# Changing an antibody against a Bacillota stress responsive protein

Our target is a stress responsive protein from Bacillota.

Target sequence: MIRHVVCFRFKESEKSALGAAKELLLSMDGKVPSAKKIAVHLDELKSARSFDLMLEVWLEDFAALEEYQRDAYHAGTVKPFMHEKGETSVSMDFTE

Starting antibody Fv, numbered sequentially along each chain: VH: EVQLVESGGGVVQPGGSLRLSCVASGFTFRNEIINWVRQAPGKGLEWVAFVLGLVNLIYYAESVRGRFTISRDDSKNTVFLQMDSLRPEDTAIYYCAKLEFFYPKSFSSALLLHWGQGTLVTVSS VL: QSALTQPASVSGSPGQSITISCTGTSSDIGYGYLVSWYRQHPGEAPKAIIFDDKKRPSGISNRFSGSKFGNTASLTISGLQAEDEADYYCAAYAFKASQLFGGGTKVTVL

In silico complex, binder last:
Amino acid sequence: MIRHVVCFRFKESEKSALGAAKELLLSMDGKVPSAKKIAVHLDELKSARSFDLMLEVWLEDFAALEEYQRDAYHAGTVKPFMHEKGETSVSMDFTE
Amino acid sequence: EVQLVESGGGVVQPGGSLRLSCVASGFTFRNEIINWVRQAPGKGLEWVAFVLGLVNLIYYAESVRGRFTISRDDSKNTVFLQMDSLRPEDTAIYYCAKLEFFYPKSFSSALLLHWGQGTLVTVSS
Amino acid sequence: QSALTQPASVSGSPGQSITISCTGTSSDIGYGYLVSWYRQHPGEAPKAIIFDDKKRPSGISNRFSGSKFGNTASLTISGLQAEDEADYYCAAYAFKASQLFGGGTKVTVL
Repeated sequence: MIRHVVCFRFKESEKSALGAAKELLLSMDGKVPSAKKIAVHLDELKSARSFDLMLEVWLEDFAALEEYQRDAYHAGTVKPFMHEKGETSVSMDFTE
Repeated sequence: EVQLVESGGGVVQPGGSLRLSCVASGFTFRNEIINWVRQAPGKGLEWVAFVLGLVNLIYYAESVRGRFTISRDDSKNTVFLQMDSLRPEDTAIYYCAKLEFFYPKSFSSALLLHWGQGTLVTVSS
Repeated sequence: QSALTQPASVSGSPGQSITISCTGTSSDIGYGYLVSWYRQHPGEAPKAIIFDDKKRPSGISNRFSGSKFGNTASLTISGLQAEDEADYYCAAYAFKASQLFGGGTKVTVL
């Protein structure tokens, strides 16, 4: 099982969209078949080095990660929203 | 059973307005994606707009941006297309269609599987 | 915005096979977006006949088959019949949730 983790920092003008972003990311559950499980959390500490939102996606293997990246709902609907609102993001991918 | 019924088409002069309705049954708009697609007489299909009810995510084709507005009434399971500043080139049959994501073994694709019958909009003087 | 490219028309005799091309770019079909095909008889709404490049919705004849290579998708109609005379559109789910349609192909059965 692969865990795909992405932390997003939103543009200051877009931080009001974090709630909508959480709902949109969670909506991939049941619409993106390669995603076995999805978790989304908003940061509560808000320190100088904090990101705003963390996405976790559980995938069967690295081939499933490629399918996830190409998925029509993820690539065509979810990713454009996150890209438009985001200032930066970082990620980790690991086997568990 | 998924069904979509468009209404509100008619004849209007350039610069006028119309409001189209798409009433859905067999599913809840909140978690689903509706597209408006139009077809001018003798022409091909043209995508007009997309709405995902969950977060009220709406995209418009450039040709209609600023003139067309999507809204919805969840209590009536209805999506509206408000069309303002209408032009002769907006003359078309307007279809409401539900976007489906099929779940093959490895990943999904998008398909406009369920279409309404269409409603005719004519913009002429 | 930019449409997928289809021939304006294709014709064939009953019993023949015909093929309709649908050419995009590296940012849509070539990027890996899956292609769907729609058939439209005069006066009717479009009907889905192929999704996921080559799969058929329930009730669609196996005379319809799809394929994809590089930036080009293809629809093949084998055993051409009079009822196949219609307009055919390819589509891909494009960036920012738009449907990217081809310009349509009129199929004529001679």

Nothing here is measured; every structure and every effect on binding is a computed prediction.

## Heavy-chain R30K

We begin in CDR-H1, where heavy-chain R30 only grazes target E23. R30K is predicted to leave binding about unchanged. The lysine finds no lasting partner, so this position probably contributes little with either residue. The starting design remains the running best.

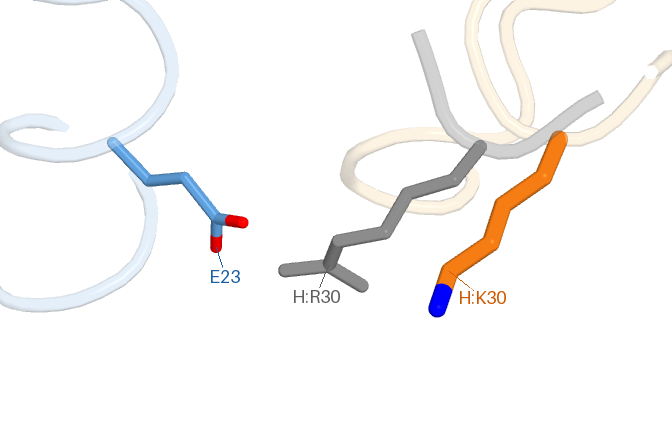
Heavy-chain R30K beside target E23, with the old side chain gray, the new one orange and target residues blue. Only one of the repeated predictions is pictured each time, with dashes for its possible hydrogen bonds; a bond that most other predictions lack is treated as absent in the text.

## Heavy-chain F107Y

Heavy-chain F107, in CDR-H3, rests against target E67. Introduced into the running best, F107Y produces a large predicted gain in binding, and we carry it forward.

The tyrosine still rests against E67, but other contacts shift. Heavy-chain S108 gains a hydrogen bond to the backbone of target Y73, and heavy-chain L57 and Y59 reach target T77 and P80. Meanwhile, heavy-chain N31 loses target K31, and heavy-chain I33 and L52 leave Y73. A hydroxyl may suit these polar surroundings, though the ring's own contacts don't explain the gain.

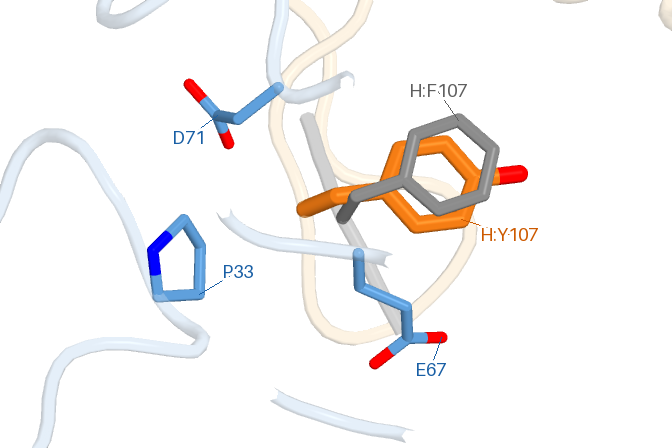
Heavy-chain F107Y with target P33, E67 and D71.

## Light-chain F95Y

Now we add a hydroxyl in CDR-L3, where light-chain F95 lies against target K79, P80 and H83. Compared with the running best, the F95Y mutant is predicted to bind far worse.

The tyrosine hydrogen bonds to H83 and keeps K79, but loses P80. Backbone hydrogen bonds also appear elsewhere, so the contacts hardly account for so large a drop. Notice that extra hydrogen bonds don't guarantee a better design. We keep F95.

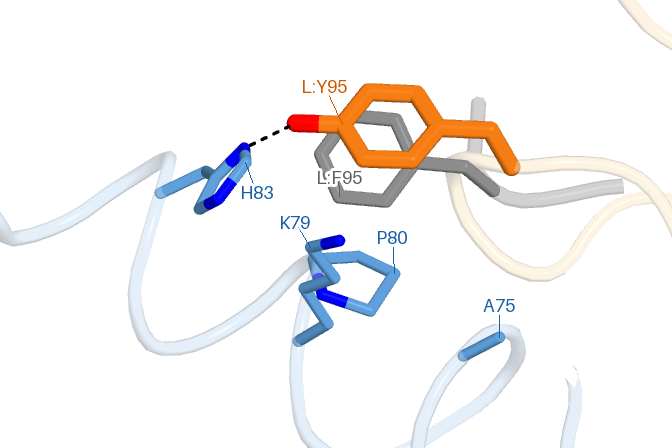
Light-chain F95Y with target A75, K79, P80 and H83.

## Heavy-chain Y103E

Back in CDR-H3, heavy-chain Y103 sits against target P33. With Y103E in place, the modelled binder falls far short of the running best.

The complex can't be placed reliably, so we have no new contacts to read. Aromatic rings stack well on proline, and a charged glutamate is probably a poor substitute. The tyrosine stays.

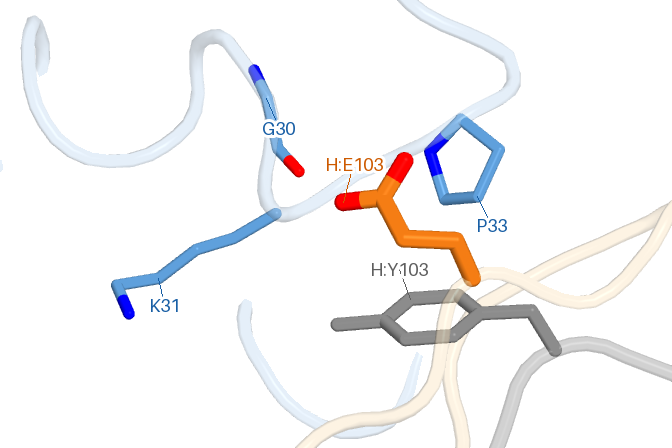
Heavy-chain Y103E with target G30, K31 and P33.

## Light-chain Y93R

Light-chain Y93, in CDR-L3, covers target A72 and G76 and hydrogen bonds to T77 and the G76 backbone. In the predictions, Y93R seems to hurt binding badly.

Again, no trustworthy bound arrangement emerges. Alanine and glycine leave a shallow helix surface that suits a flat ring, and a flexible, charged arginine plausibly fits it poorly. We drop the change.

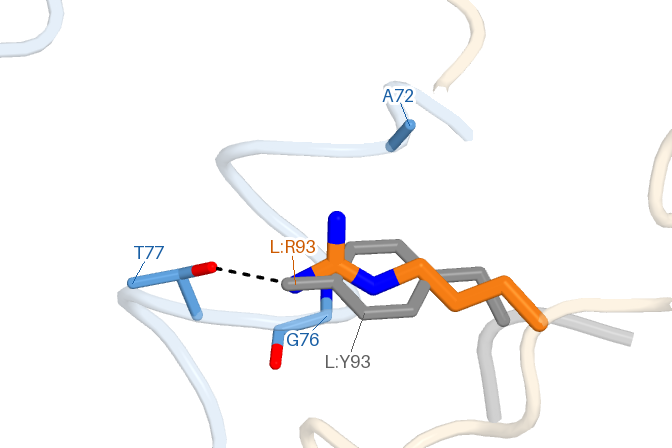
Light-chain Y93R with target A72, G76 and T77.

## Light-chain Y93W

What about another ring in place of that tyrosine, with its packing and hydrogen bonds along target A72, G76 and T77? Think of light-chain Y93W as a large downgrade to predicted binding.

Tryptophan still covers A72 and G76, but the hydrogen bonds are gone. Taken with arginine, this suggests the site needs tyrosine's particular shape and polar tip, so we keep Y93.

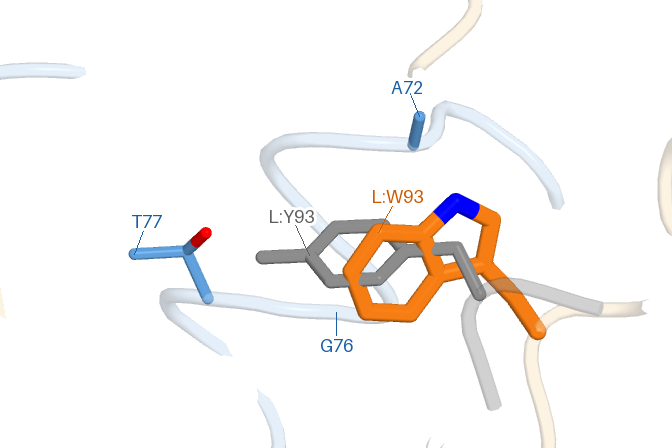
Light-chain Y93W with target A72, G76 and T77.

## Heavy-chain Y107V

We return to heavy-chain Y107, which leans on target E67. Y107V is predicted to weaken binding sharply.

Valine still touches E67, but heavy-chain S108 loses its hydrogen bond to the target A72 backbone, and light-chain F95 leaves target K79. New contacts from heavy-chain Y103 and light-chain K96 evidently don't compensate. Since tyrosine outranks both phenylalanine and valine, ring and hydroxyl together may help seat this loop. Y107 stays.

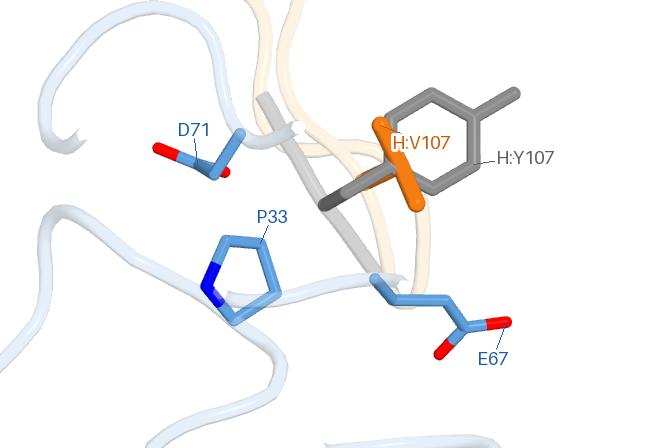
Heavy-chain Y107V with target P33, E67 and D71.

## Light-chain F95D and S98P

These changes both fall in CDR-L3. Light-chain F95 lies against target K79, P80 and H83, while light-chain S98 just brushes target G76. Introduced together, F95D and S98P produce a predicted gain in binding, and this mutant becomes the running best.

The aspartate gives up the ring's packing and uses its backbone to hydrogen bond to H83. The proline still only brushes G76. Light-chain Y33 gains a hydrogen bond to K79, while light-chain Y93 loses its bond to target T77. An acid may suit the neighborhood of K79, and proline may stiffen the loop, but we can't credit either alone.

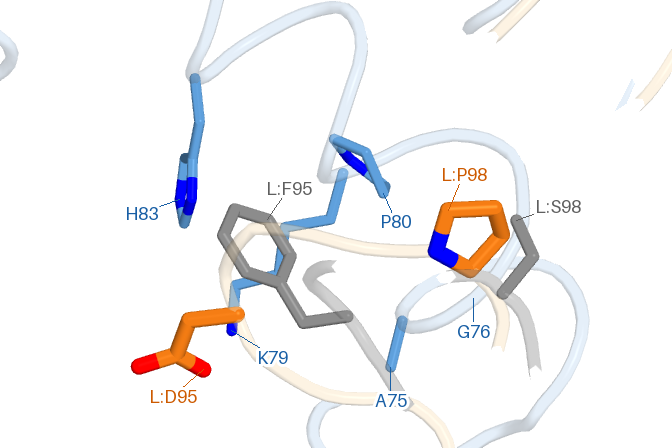
Light-chain F95D and S98P with target A75, G76, K79, P80 and H83.

## Heavy-chain F101L and light-chain Y31D

Heavy-chain F101, in CDR-H3, nestles against target A72 and Y73, and light-chain Y31, in CDR-L1, skims target Q69. Against the running best, the mutant with F101L and Y31D is predicted to bind much worse.

Leucine keeps Y73 but loses A72, the aspartate makes no persistent contact, and light-chain Y33 loses its hydrogen bond to target K79. Reduced coverage of the helix is a plausible cause, though either change could be responsible. We keep neither.

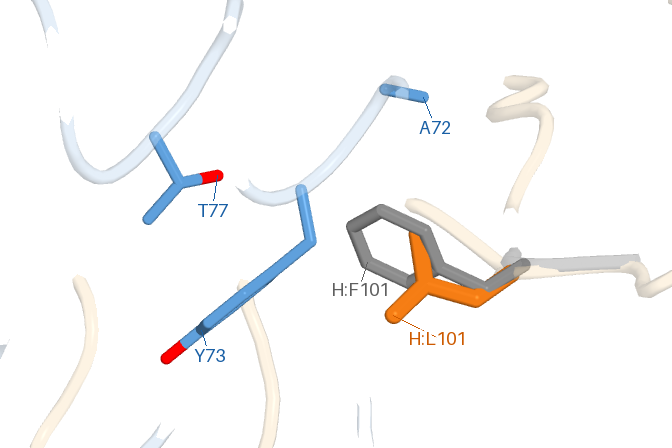
Heavy-chain F101L with target A72, Y73 and T77.

## Light-chain K96R

In the running best, light-chain K96 in CDR-L3 has no consistent hold on the target. With K96R in place, the binder is predicted to outbind the running best, and we adopt the change.

Arginine lies against target H83 and hydrogen bonds to it. Next door, light-chain D95 now contacts target K79 and forms a salt bridge with it. The charge at position 96 is unchanged, so the benefit likely comes from arginine's reach and its flat, hydrogen-bonding tip, which may also steady its neighbor.

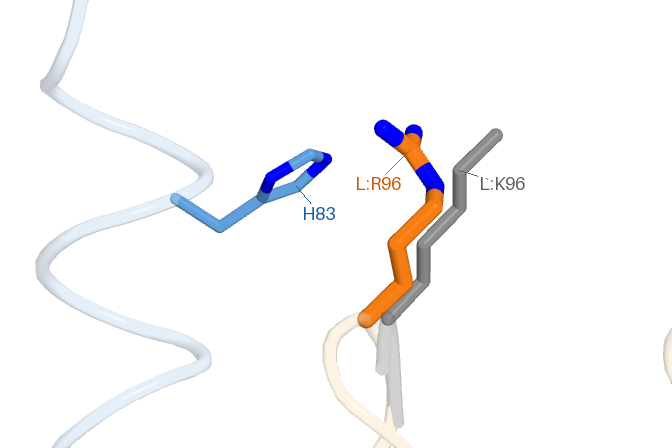
Light-chain K96R with target H83.

## Heavy-chain S106Y and light-chain L34P

Heavy-chain S106, in CDR-H3, shares a backbone hydrogen bond with target S34. Light-chain L34, in CDR-L1, has only a glancing contact with target R70. Together, S106Y and L34P seem to hurt predicted binding.

Both of those contacts survive. However, heavy-chain Y107 leaves target D71, and light-chain Y93 loses target A75 and its hydrogen bond to the R70 backbone. Either the added bulk or the proline may displace neighboring residues. We set the pair aside.

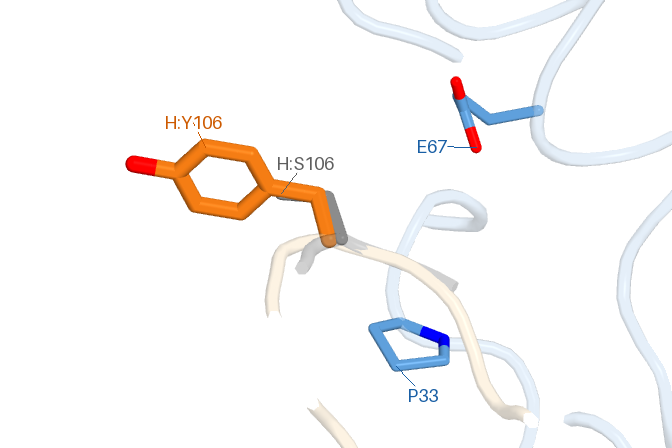
Heavy-chain S106Y with target P33 and E67.

## Light-chain Y33Q

Light-chain Y33, in CDR-L1, lies across target R70 and A75 and hydrogen bonds to K79. Think of Y33Q as a downgrade to expected binding.

Glutamine scarcely reaches A75, and light-chain D95 loses its packing and salt bridge with K79. The tyrosine probably both covers the helix and holds that lysine in position, so we retain it.

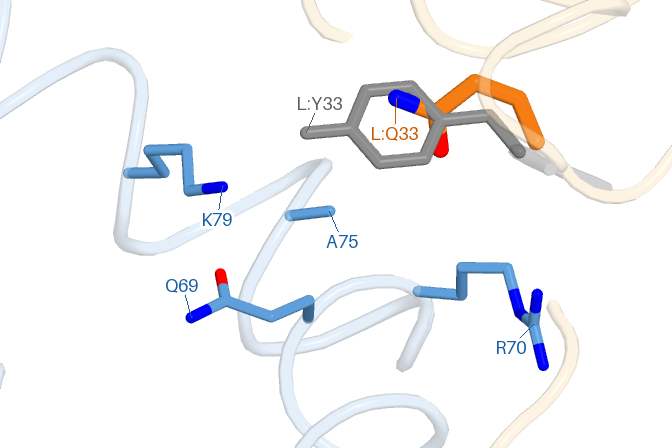
Light-chain Y33Q with target Q69, R70, A75 and K79.

## Heavy-chain F101Y and light-chain Y33F

Here one ring gains a hydroxyl and another loses one. Heavy-chain F101 contacts target A72 and Y73, while light-chain Y33 contacts target R70 and A75 and bonds to K79. F101Y with Y33F is predicted to weaken binding greatly.

Both rings keep their packing. Heavy-chain Y101 adds a hydrogen bond to target T77, and light-chain Y31 adds one to R70. But light-chain F33 can't bond to K79, the light-chain D95 salt bridge disappears, and heavy-chain Y107 leaves target D71. The echo of Y33Q suggests that the hydroxyl at position 33 supports the bridge, although F101Y may share the blame. Neither change goes forward.

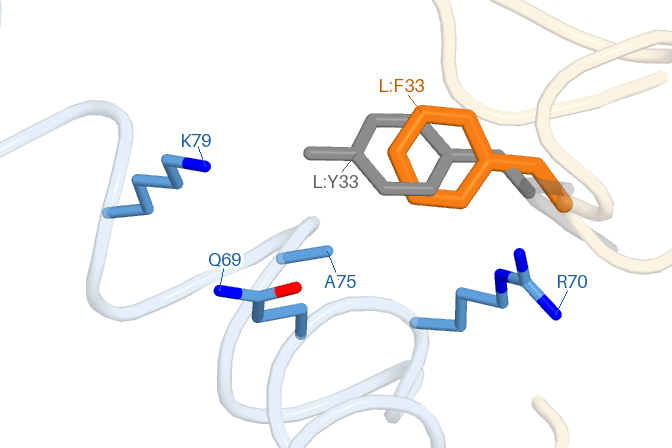
Light-chain Y33F with target Q69, R70, A75 and K79.

## Heavy-chain Y103N

We revisit heavy-chain Y103 and its contact with target P33. Introduced into the running best, Y103N produces a large predicted loss in binding.

Asparagine still touches P33, yet heavy-chain F50 leaves target T77, heavy-chain R65 loses its salt bridge with target E84, and heavy-chain S108 loses its bond to the target Y73 backbone. Both this neutral replacement and glutamate fare poorly, which suggests the missing ring matters beyond any effect of charge. We keep Y103.

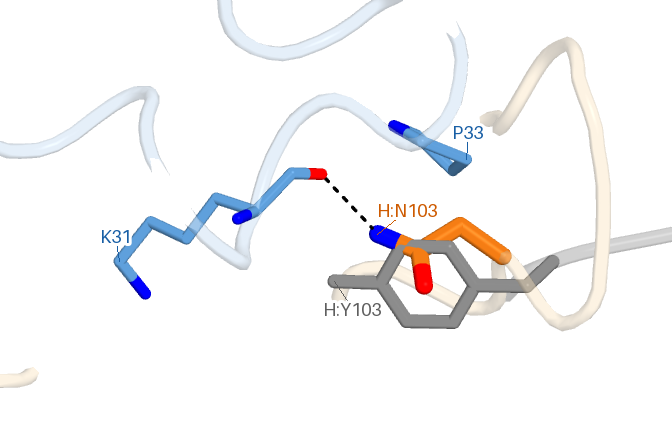
Heavy-chain Y103N with target K31 and P33.

## Heavy-chain S108D and light-chain Y93F

Heavy-chain S108, in CDR-H3, hydrogen bonds to target D71 and the backbone of A72 and Y73. Light-chain Y93 now covers target A72, A75 and G76 and bonds to the R70 backbone. The mutant with S108D and Y93F is predicted to bind far worse than the running best.

No dependable pose comes out. Aspartate would put a negative charge beside target D71, and phenylalanine lacks tyrosine's hydrogen-bonding tip. Either could be damaging, and we discard both.

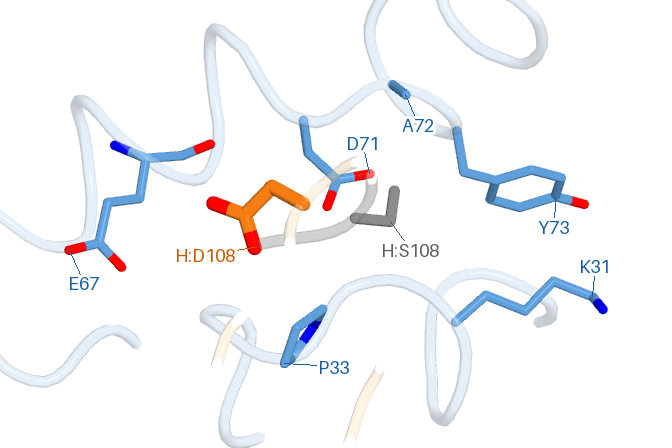
Heavy-chain S108D with target K31, P33, E67, D71, A72 and Y73.

## Heavy-chain L54E

In CDR-H2, heavy-chain L54 rests against target E23. With L54E in place, the modelled binder substantially underperforms the running best.

The glutamate forms a salt bridge with target K31, and heavy-chain I33, L52 and Y59 pick up contacts. But heavy-chain V55 loses target A20 and E23, and Y59 loses its hydrogen bond to the target T77 backbone. Repulsion from E23 may shift the loop, costing more than the bridge returns. The leucine stays.

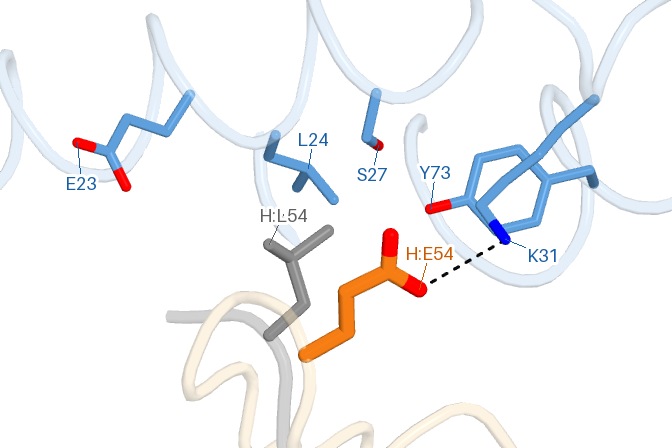
Heavy-chain L54E with target E23, L24, S27, K31 and Y73.

## The resulting design

The overall best carries heavy-chain F107Y and light-chain F95D, K96R and S98P. It is predicted to bind far better than the start, with a confidently modelled interface.

Final sequences: VH: EVQLVESGGGVVQPGGSLRLSCVASGFTFRNEIINWVRQAPGKGLEWVAFVLGLVNLIYYAESVRGRFTISRDDSKNTVFLQMDSLRPEDTAIYYCAKLEFFYPKSYSSALLLHWGQGTLVTVSS VL: QSALTQPASVSGSPGQSITISCTGTSSDIGYGYLVSWYRQHPGEAPKAIIFDDKKRPSGISNRFSGSKFGNTASLTISGLQAEDEADYYCAAYADRAPQLFGGGTKVTVL

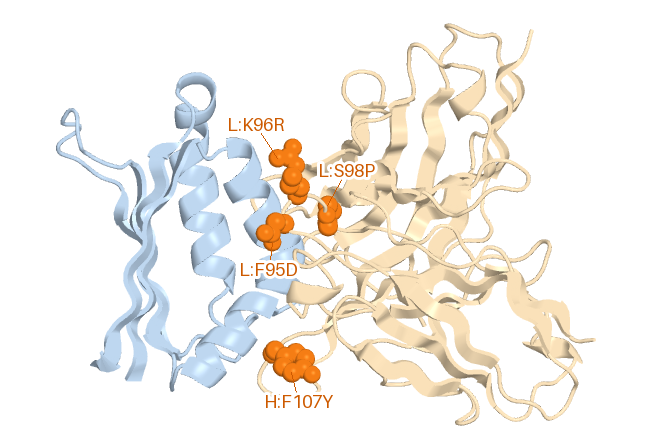
The whole final complex, with the target pale blue, the binder pale orange and side chains that differ from the start as orange spheres.

## What this target wants

The predictions favor aromatic rings along the target surface from E67 to G76: tyrosine at heavy-chain 107 and light-chain 33 and 93, and probably phenylalanine at heavy-chain 101, which we change only in pairs. They also favor heavy-chain Y103 against target P33. Small, neutral heavy-chain S108 appears well suited to bonding with target D71 and the nearby backbone.

At target K79 and H83, they favor a polar network of light-chain Y33, D95 and R96, with P98 carried alongside. In CDR-H2, they favor keeping heavy-chain L54, whose nonpolar neighbors V55 and L57 cover target A20, E23, L24, T77 and F81. Heavy-chain F50, Y59 and R65 extend the modelled interface from target T77 to E84, though we haven't varied them.

Finally, the predictions argue against replacing the interface tyrosines, even with another ring, and against placing acids beside target E23 or, less certainly, D71. A new hydrogen bond or salt bridge is worth weighing against everything the same change disturbs.